The surface this nanobody covers on its target, a DUF2087 domain-containing protein from Oscillospiraceae, is assembled from several stretches of the chain. It includes the N-terminal segment, a helix bearing nonpolar side chains and a glutamate, an aromatic patch beside an aspartate, and the C-terminal tail. All structures and effects described here come from modelling, and none has been checked by experiment.

Target sequence: MTAPELSAQEKERILRGAVSSLSPLRLKVLPSKTAKKLVVLEAVAELFYPGETYTQAEVNARLEEIYPDPVTLRRDLVDFHFLCRTSDGARYWRPEPMQK

Starting nanobody: QVQLQESGGGLVQAGGSLRLSCAASGGTSSVILYGWFRQAPGKEREFVAASIVILSYAYYADSVRGRFTISRDNAKNTVYLEMNSLKPEDTAVYYCAAADEGPPRLDGAGGYAFWGQGTQVTVSS

In silico complex, binder last:
């Protein structure tokens, strides 16, 4: 049974409305509506490699290439668990996607 | 609006397993997140697990990762929390929550608009 998730076409429509460029990824807006924000955050998280760890500065540097406010974007990524971090904020990593 | 009804709580020995159910009804097609939270006596309600419905993702509190699994049966509009390797510290009232607009944080109770009444889980040593 397929979970009731957004179709690829729906995700693409949302993403195109939020970016100024897809390759390289550049956001013109970080959506305030959570359904749209989640799609954007999923796409941004793909720019981090599974199995690698990053310092906060390294995360911010990558996000700054995408959006002028990397701190807000990083906070959202962590708040919705697209990135994980140690409690002291020393290390960040991309979790493996989980089904269900 | 969205209504949530938990069931499946009870008394279980440490090391045992239990599956909680959360039956959802009402405007469930608008729900983008389901969450499980728990509250032990004298403590703040804490995050256990969440399912991001629209992206088919699941996330867990560190204390339950590897022992608990959140899942859904969309045909029945039911969310499950399968709990294995239970410990006395898992003793709590477990609440199902839902959001049709995002909470500020996935793991924070604030912003989940719909809540069940809770089901008691007691793990004896």
């Amino acid at each position: 049974m397929t979970a009731p998730e957004l179709s690829a076409q729906e995700k693409e429509r949302i993403l195109r409305g939020a970016v100024s460029s897809l390759s390289p990824l550049r956001l013109k807006v970080l959506p305030s509506k959570t359904a749209k924000k989640l799609v954007v955050l999923e796409a941004v998280a793909e720019l981090f490699y599974p199995g690698e760890t990053y310092t906060q500065a390294e995360v911010n540097a990558r996000l700054e290439e995408i959006y002028p406010d990397p701190v807000t974007l990083r906070r959202d990524l962590v708040d919705f668990h697209f990135l994980c971090r140690t409690s002291d904020g020393a290390r960040y990593w991309r979790p493996e996607p989980m089904q269900k | 609006q969205v209504q949530l009804q938990e069931s499946g709580g009870g008394l279980v020995q440490a090391g045992g397993s239990l599956r909680l159910s959360c039956a959802a009804s009402g405007g469930t097609s608008s729900v983008i997140l389901y969450g499980w939270f728990r509250q032990a006596p004298g403590k703040e309600r804490e995050f256990v697990a969440a399912s991001i419905v629209i992206l088919s993702y699941a996330y867990y509190a560190d204390s339950v990762r590897g022992r608990f699994t959140i899942s859904r049966d969309n045909a029945k509009n039911t969310v499950y929390l399968e709990m294995n390797s239970l410990k006395p510290e898992d003793t709590a009232v477990y609440y199902c929550a839902a959001a049709d607009e995002g909470p500020p944080r996935l793991d924070g109770a604030g912003g989940y608009a719909f809540w069940g009444q809770g089901t008691q889980v007691t793990v004896s040593s």

Numbering runs sequentially along each chain, without an antibody numbering scheme, and mutations always refer to the binder.

At the start, binder Ile32 in CDR1 rests on target Thr34. In CDR2, Ile54 packs against target Leu6 and Ala35, Leu55 lies on target Leu38, Glu42 and Phe82, and Tyr57 hydrogen-bonds to that same glutamate. In CDR3, Arg105 forms a salt bridge with target Asp79, while Leu106 covers target Phe80 and His81. This design is the current lead until a mutant outranks it, and each mutant is built on the current lead.

The first mutant, I32L/Y57R, leaves predicted affinity essentially unchanged. Leu32 keeps the contact with target Thr34 and adds Ala35. Arg57 replaces tyrosine's hydrogen bond to target Glu42 with a salt bridge and also reaches target Phe82. These additions bring no net benefit, although opposing effects of the two mutations could be hidden. The starting design stays.

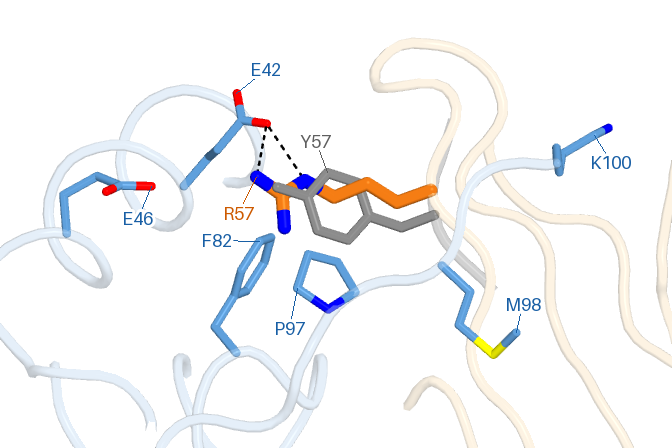
Y57R near target Glu42, Phe82 and Pro97, with the old side chain in gray, the new one in orange and target residues in blue. Only one of the repeated predictions is pictured each time, with dashes for its possible hydrogen bonds; the text goes by what most predictions agree on, which may be fewer bonds.

I32L/I54V ranks far lower and is dropped. The model cannot place this nanobody reliably, so there are no new contacts to interpret. Valine shortens the side chain that lay against target Leu6 and Ala35. Since Leu32 was tolerated in the previous pair, position 54 is the likelier cause, but it is not isolated here.

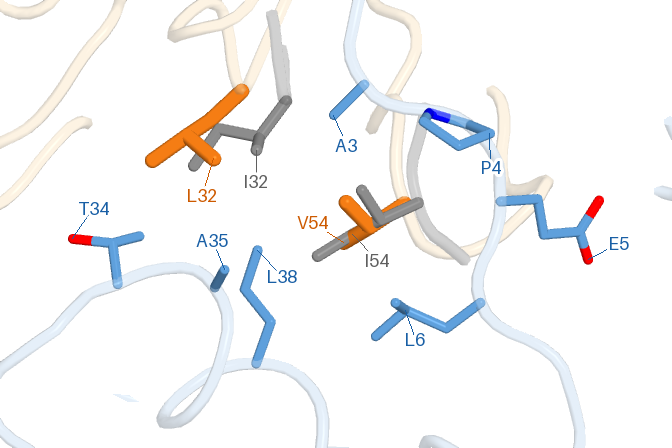
I32L and I54V, with target Leu6, Thr34, Ala35 and Leu38.

With I54L alone, predicted affinity falls sharply, and again no dependable binding arrangement emerges. Leucine matches isoleucine in size but branches farther from the backbone. Ile54 both packs on target Leu6 and makes a main-chain hydrogen bond with it, so this spot may need isoleucine's length and shape together. Ile54 is retained.

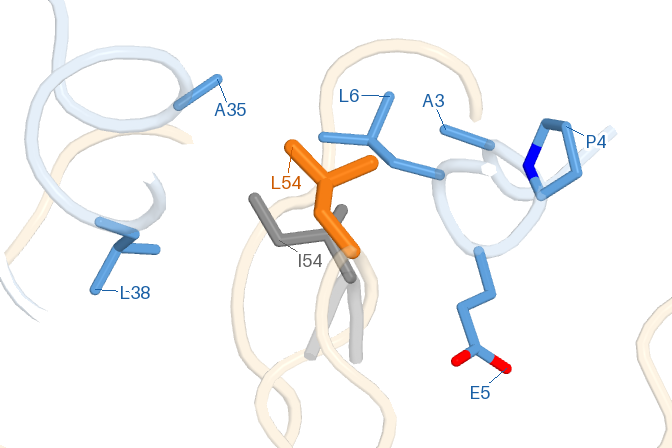
I54L beside target Leu6, Ala35 and Leu38.

S56N/E101D ranks higher and becomes the current lead. In CDR2, Ser56 donated a hydrogen bond to target Glu5. The longer Asn56 gives up that bond but still packs there, and it extends to target Lys100, bonding to its backbone. Binder Tyr59 also gains a hydrogen bond to target His81. In CDR3, Asp101 only grazes target Thr34, as the glutamate did. The visible change centres on position 56, though either mutation could contribute.

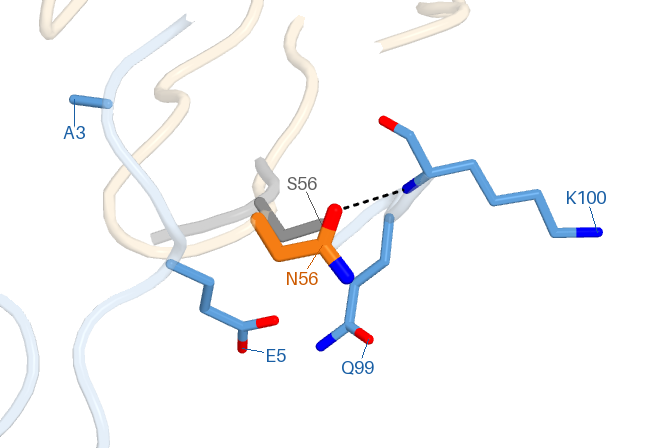
S56N with target Glu5, Gln99 and Lys100.

When I32L is made on its own, the modelled interaction gets weaker. Both the isoleucine of the current lead and the replacement leucine pack against target Thr34 and Ala35, so the contacts do not explain the loss. Isoleucine may simply fit better or hold CDR1 in a more suitable shape, and it stays.

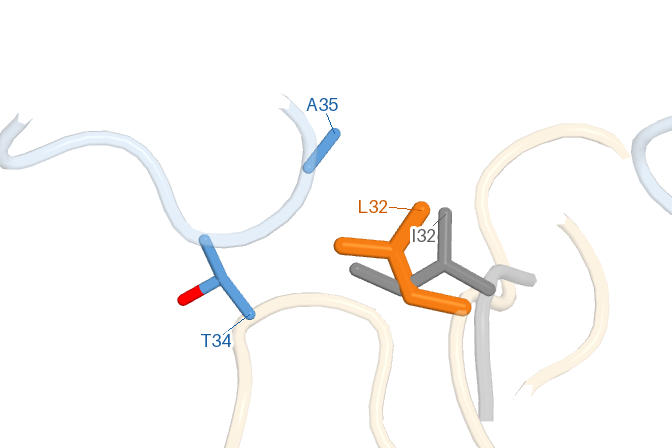
I32L next to target Thr34 and Ala35.

Y57R/G102K is expected to reduce affinity and is set aside. Arg57 again forms a salt bridge with target Glu42, but lacks the packing that tyrosine had on Glu42 and Phe82. In CDR3, Lys102 bonds through its backbone to target Thr34, which glycine scarcely reached, while binder Tyr59 loses its bond to target His81. Lost packing or the removal of a flexible glycine could be responsible.

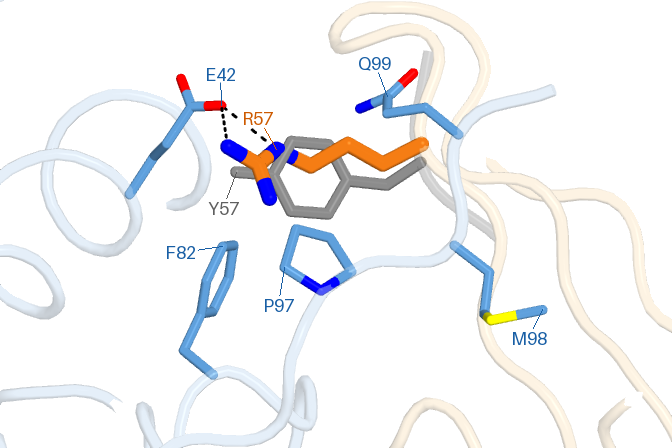
Y57R with target Glu42, Phe82 and Pro97.

Predicted affinity also decreases with V53R, so valine remains. Both side chains at this CDR2 position only brush the target's N-terminal segment, and arginine forms no salt bridge with nearby target Glu5. Elsewhere, binder Thr28 loses its bond to the backbone of target Met1, and binder Tyr57 leaves target Phe82. The large charged residue seems to disturb other contacts without earning a firm one itself.

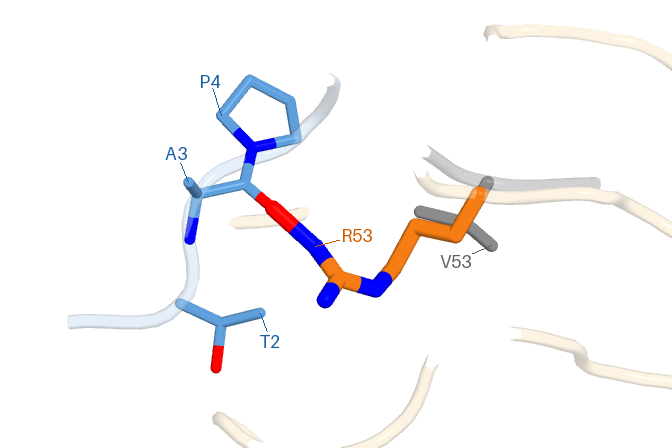
V53R alongside target Thr2, Ala3 and Pro4.

For V31T/Y59V, the modelled interaction gets stronger, and both mutations are carried forward. Thr31 in CDR1, like the valine before it, makes only marginal contact around target Ala3. Val59 in CDR2 still packs on target His81 but cannot make tyrosine's hydrogen bond. Binder Tyr57 also loses its hold on target Glu42. The contacts offer no clear reason for the gain, but they suggest that these hydrogen bonds are dispensable.

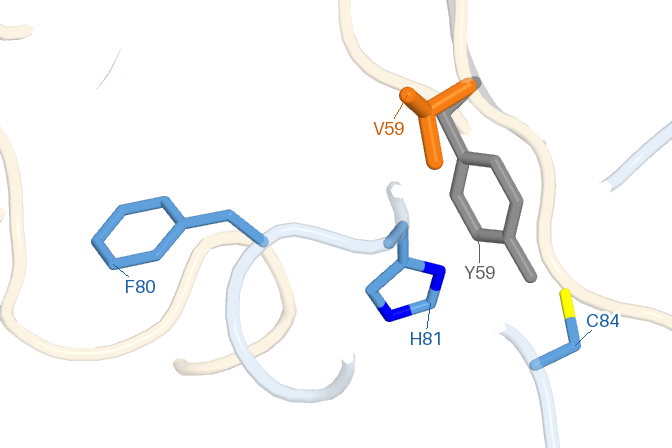
Y59V near target Phe80, His81 and Cys84.

T31V/L55I/G102T ranks much lower and is discarded. Leu55 lay across target Leu38, Val39, Glu42 and Phe82, whereas Ile55 leaves the first two and touches target Lys11. Val31 gains a main-chain bond with target Ala3, and Thr102 meets target Phe80, but binder Leu106 comes away from target His81. Poorer coverage of the nonpolar helix face is a plausible cause, although the three mutations cannot be separated.

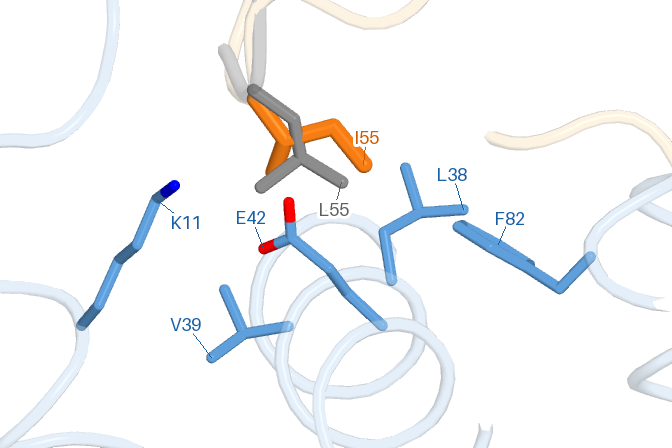
L55I among target Lys11, Leu38, Val39, Glu42 and Phe82.

Y57R by itself increases predicted affinity, giving a new lead. The tyrosine had by now only its packing on target Phe82. Arginine preserves this and adds a hydrogen bond to the backbone of target His81, a natural role for a long side chain tipped with hydrogen-bond donors. Binder Tyr34 and Val53 also engage target Thr2. In the earlier pairs Arg57 bridged to target Glu42 instead, so its value appears to depend on the surrounding sequence and on where it points.

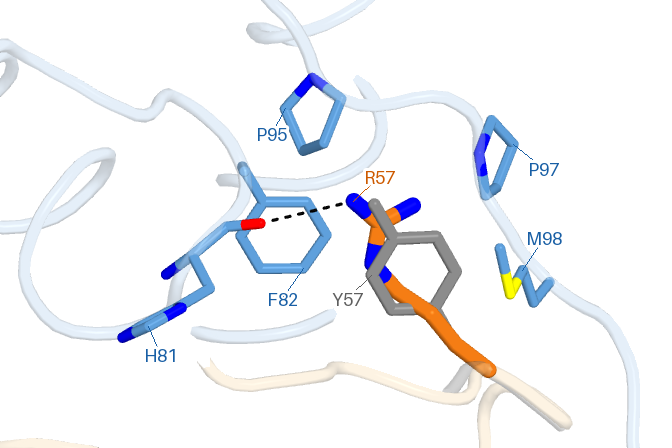
Y57R with target His81, Phe82, Pro95 and Pro97.

R57Y/D101T is expected to reduce affinity greatly, and the current lead stands. The restored tyrosine packs on target Phe82 and Met98 but lacks the bond to the His81 backbone. Thr101 loses even the light contact that aspartate had with target Thr34, and binder Ile32 slips off target Ala35. Undoing Y57R probably explains part of the drop, and its size hints that Asp101 matters too.

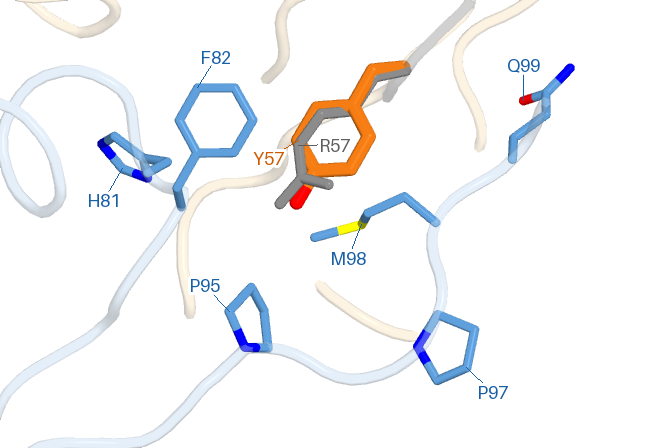
R57Y near target His81, Phe82, Pro97 and Met98.

L55E makes the modelled interaction much weaker. Of leucine's packing partners, the glutamate keeps only target Leu38, and its negative charge lands close to target Glu42. Binder Ile52 also leaves Leu38, and the contacts with target Thr2 are lost. Charge repulsion on a largely nonpolar patch is the likely explanation, and new backbone-directed bonds elsewhere do not compensate. Leu55 is kept.

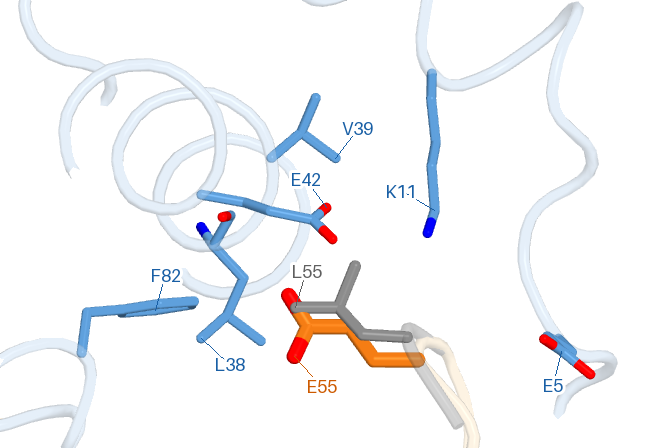
L55E with target Leu38, Val39, Glu42 and Phe82.

A large fall in predicted affinity follows R57W/R105H, which is not adopted. Trp57 lies against target Pro97 and Lys100, abandoning arginine's contacts with His81 and Phe82. His105 still touches target Asp79 but forms no salt bridge, as expected of a shorter, mostly neutral side chain. Each mutation removes a polar interaction, and their shares of the loss are unknown.

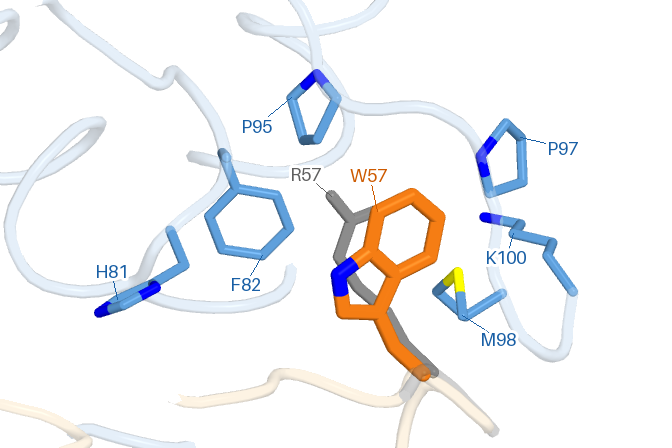
R57W near target His81, Phe82, Pro97 and Lys100.

Y34K/A58F/P103A is expected to enhance affinity and takes over as the current lead. In CDR1, Lys34 preserves tyrosine's packing and hydrogen bonding with target Thr2. In CDR2, Ala58 had a main-chain bond with target Met98, whereas Phe58 lays its ring against target Gln99 and Lys100. In CDR3, Ala103 bonds through its backbone to target Thr34, which proline only skimmed; unlike proline, alanine has a backbone NH to offer. Binder Asp101 now packs on target Lys33, and binder Thr31 replaces Thr28 in bonding to target Met1. The gain belongs to the three mutations as a group.

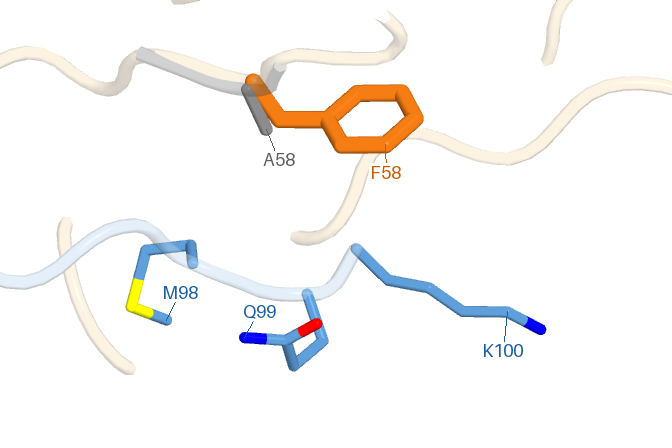
A58F beside target Met98, Gln99 and Lys100.

S30Y ranks about level with the current lead, so serine stays. The tyrosine in CDR1 packs against target Met1 and Ala3, which serine hardly reached, but binder Thr31 loses one of its links to the Met1 backbone. These effects may cancel, or extra packing on a probably mobile chain end may be worth little.

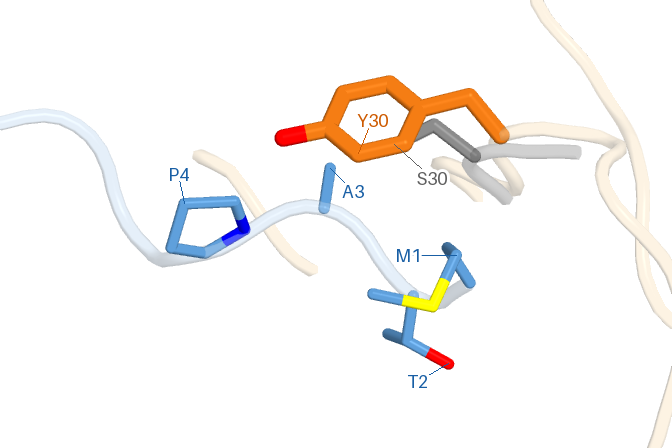
S30Y along target Met1, Thr2, Ala3 and Pro4.

With L55F/F58N, predicted affinity decreases steeply, and neither mutation is kept. Phe55 retains leucine's partners and adds target Lys11 and Val39, while Asn58 loses the packing on target Gln99 and Lys100 and merely brushes Met98. The larger ring at 55 may crowd the helix, the ring at 58 may be missed, or both. Touching more residues need not mean fitting better.

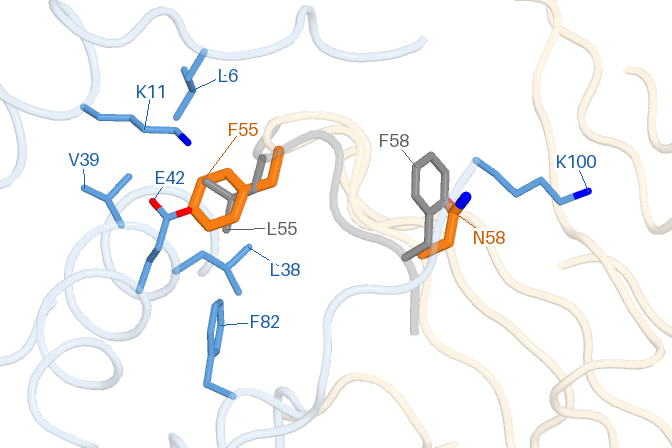
L55F and F58N, with target Lys11, Leu38, Val39, Glu42, Phe82 and Lys100.

L33Y ranks far below the current lead and is rejected. Binder Leu33 in CDR1 only just reached target Leu38, whereas tyrosine packs on both Leu38 and Phe80. However, binder Asp101 loses its packing on target Lys33 and its main-chain bond with target Thr34, and binder Thr31 loses its main-chain bond with target Met1. The bulky ring seems to gain its own contacts by displacing parts of CDR1 and CDR3.

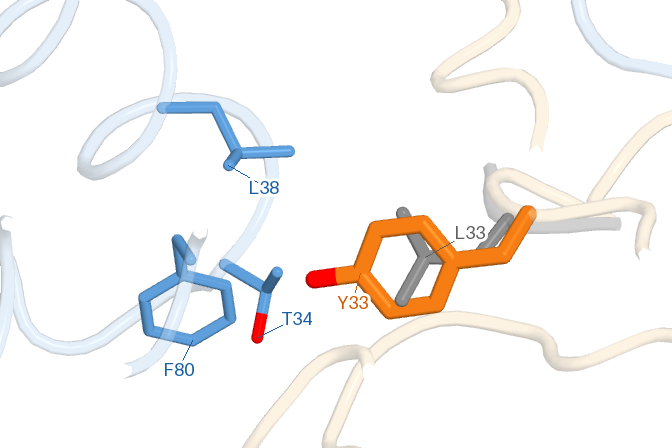
L33Y with target Thr34, Leu38 and Phe80.

The best design overall is therefore the lead obtained with Y34K/A58F/P103A. It carries V31T/Y34K/S56N/Y57R/A58F/Y59V/E101D/P103A relative to the start, ranks far higher than the starting design, and has a confidently modelled interface.

Final sequence: QVQLQESGGGLVQAGGSLRLSCAASGGTSSTILKGWFRQAPGKEREFVAASIVILNRFVYADSVRGRFTISRDNAKNTVYLEMNSLKPEDTAVYYCAAADDGAPRLDGAGGYAFWGQGTQVTVSS

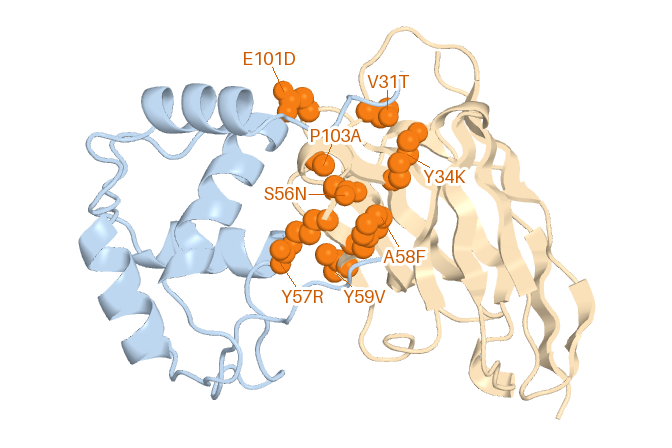
The whole final complex, with the target in pale blue, the binder in pale orange and the side chains that differ from the start as orange spheres.

For this target, the predictions favor a closely fitted aliphatic core on the binder: Ile54 against target Leu6 and Ala35, Leu55 across target Leu38, Glu42 and Phe82, and Ile32 on target Thr34 and Ala35. Shape appears to matter as much as hydrophobicity, since even leucine in place of either isoleucine lowers predicted affinity when tried alone.

Around that core, they favor an arginine at 57 that lies on target Phe82 and bonds to the His81 backbone. The best design also keeps Arg105 paired with target Asp79 and Leu106 on target Phe80 and His81. Binder Asp101 and Ala103 bond to target Thr34, Thr31 and Lys34 hold the target's N-terminus, and Phe58 covers its C-terminal tail, although none of these choices is tested in isolation.

The predictions argue against a negative charge at 55 beside target Glu42, a bulky ring at 33 and an arginine at 53. They give no support to pursuing a salt bridge with Glu42, or to adding contacts at the expense of the backbone hydrogen bonds already in place.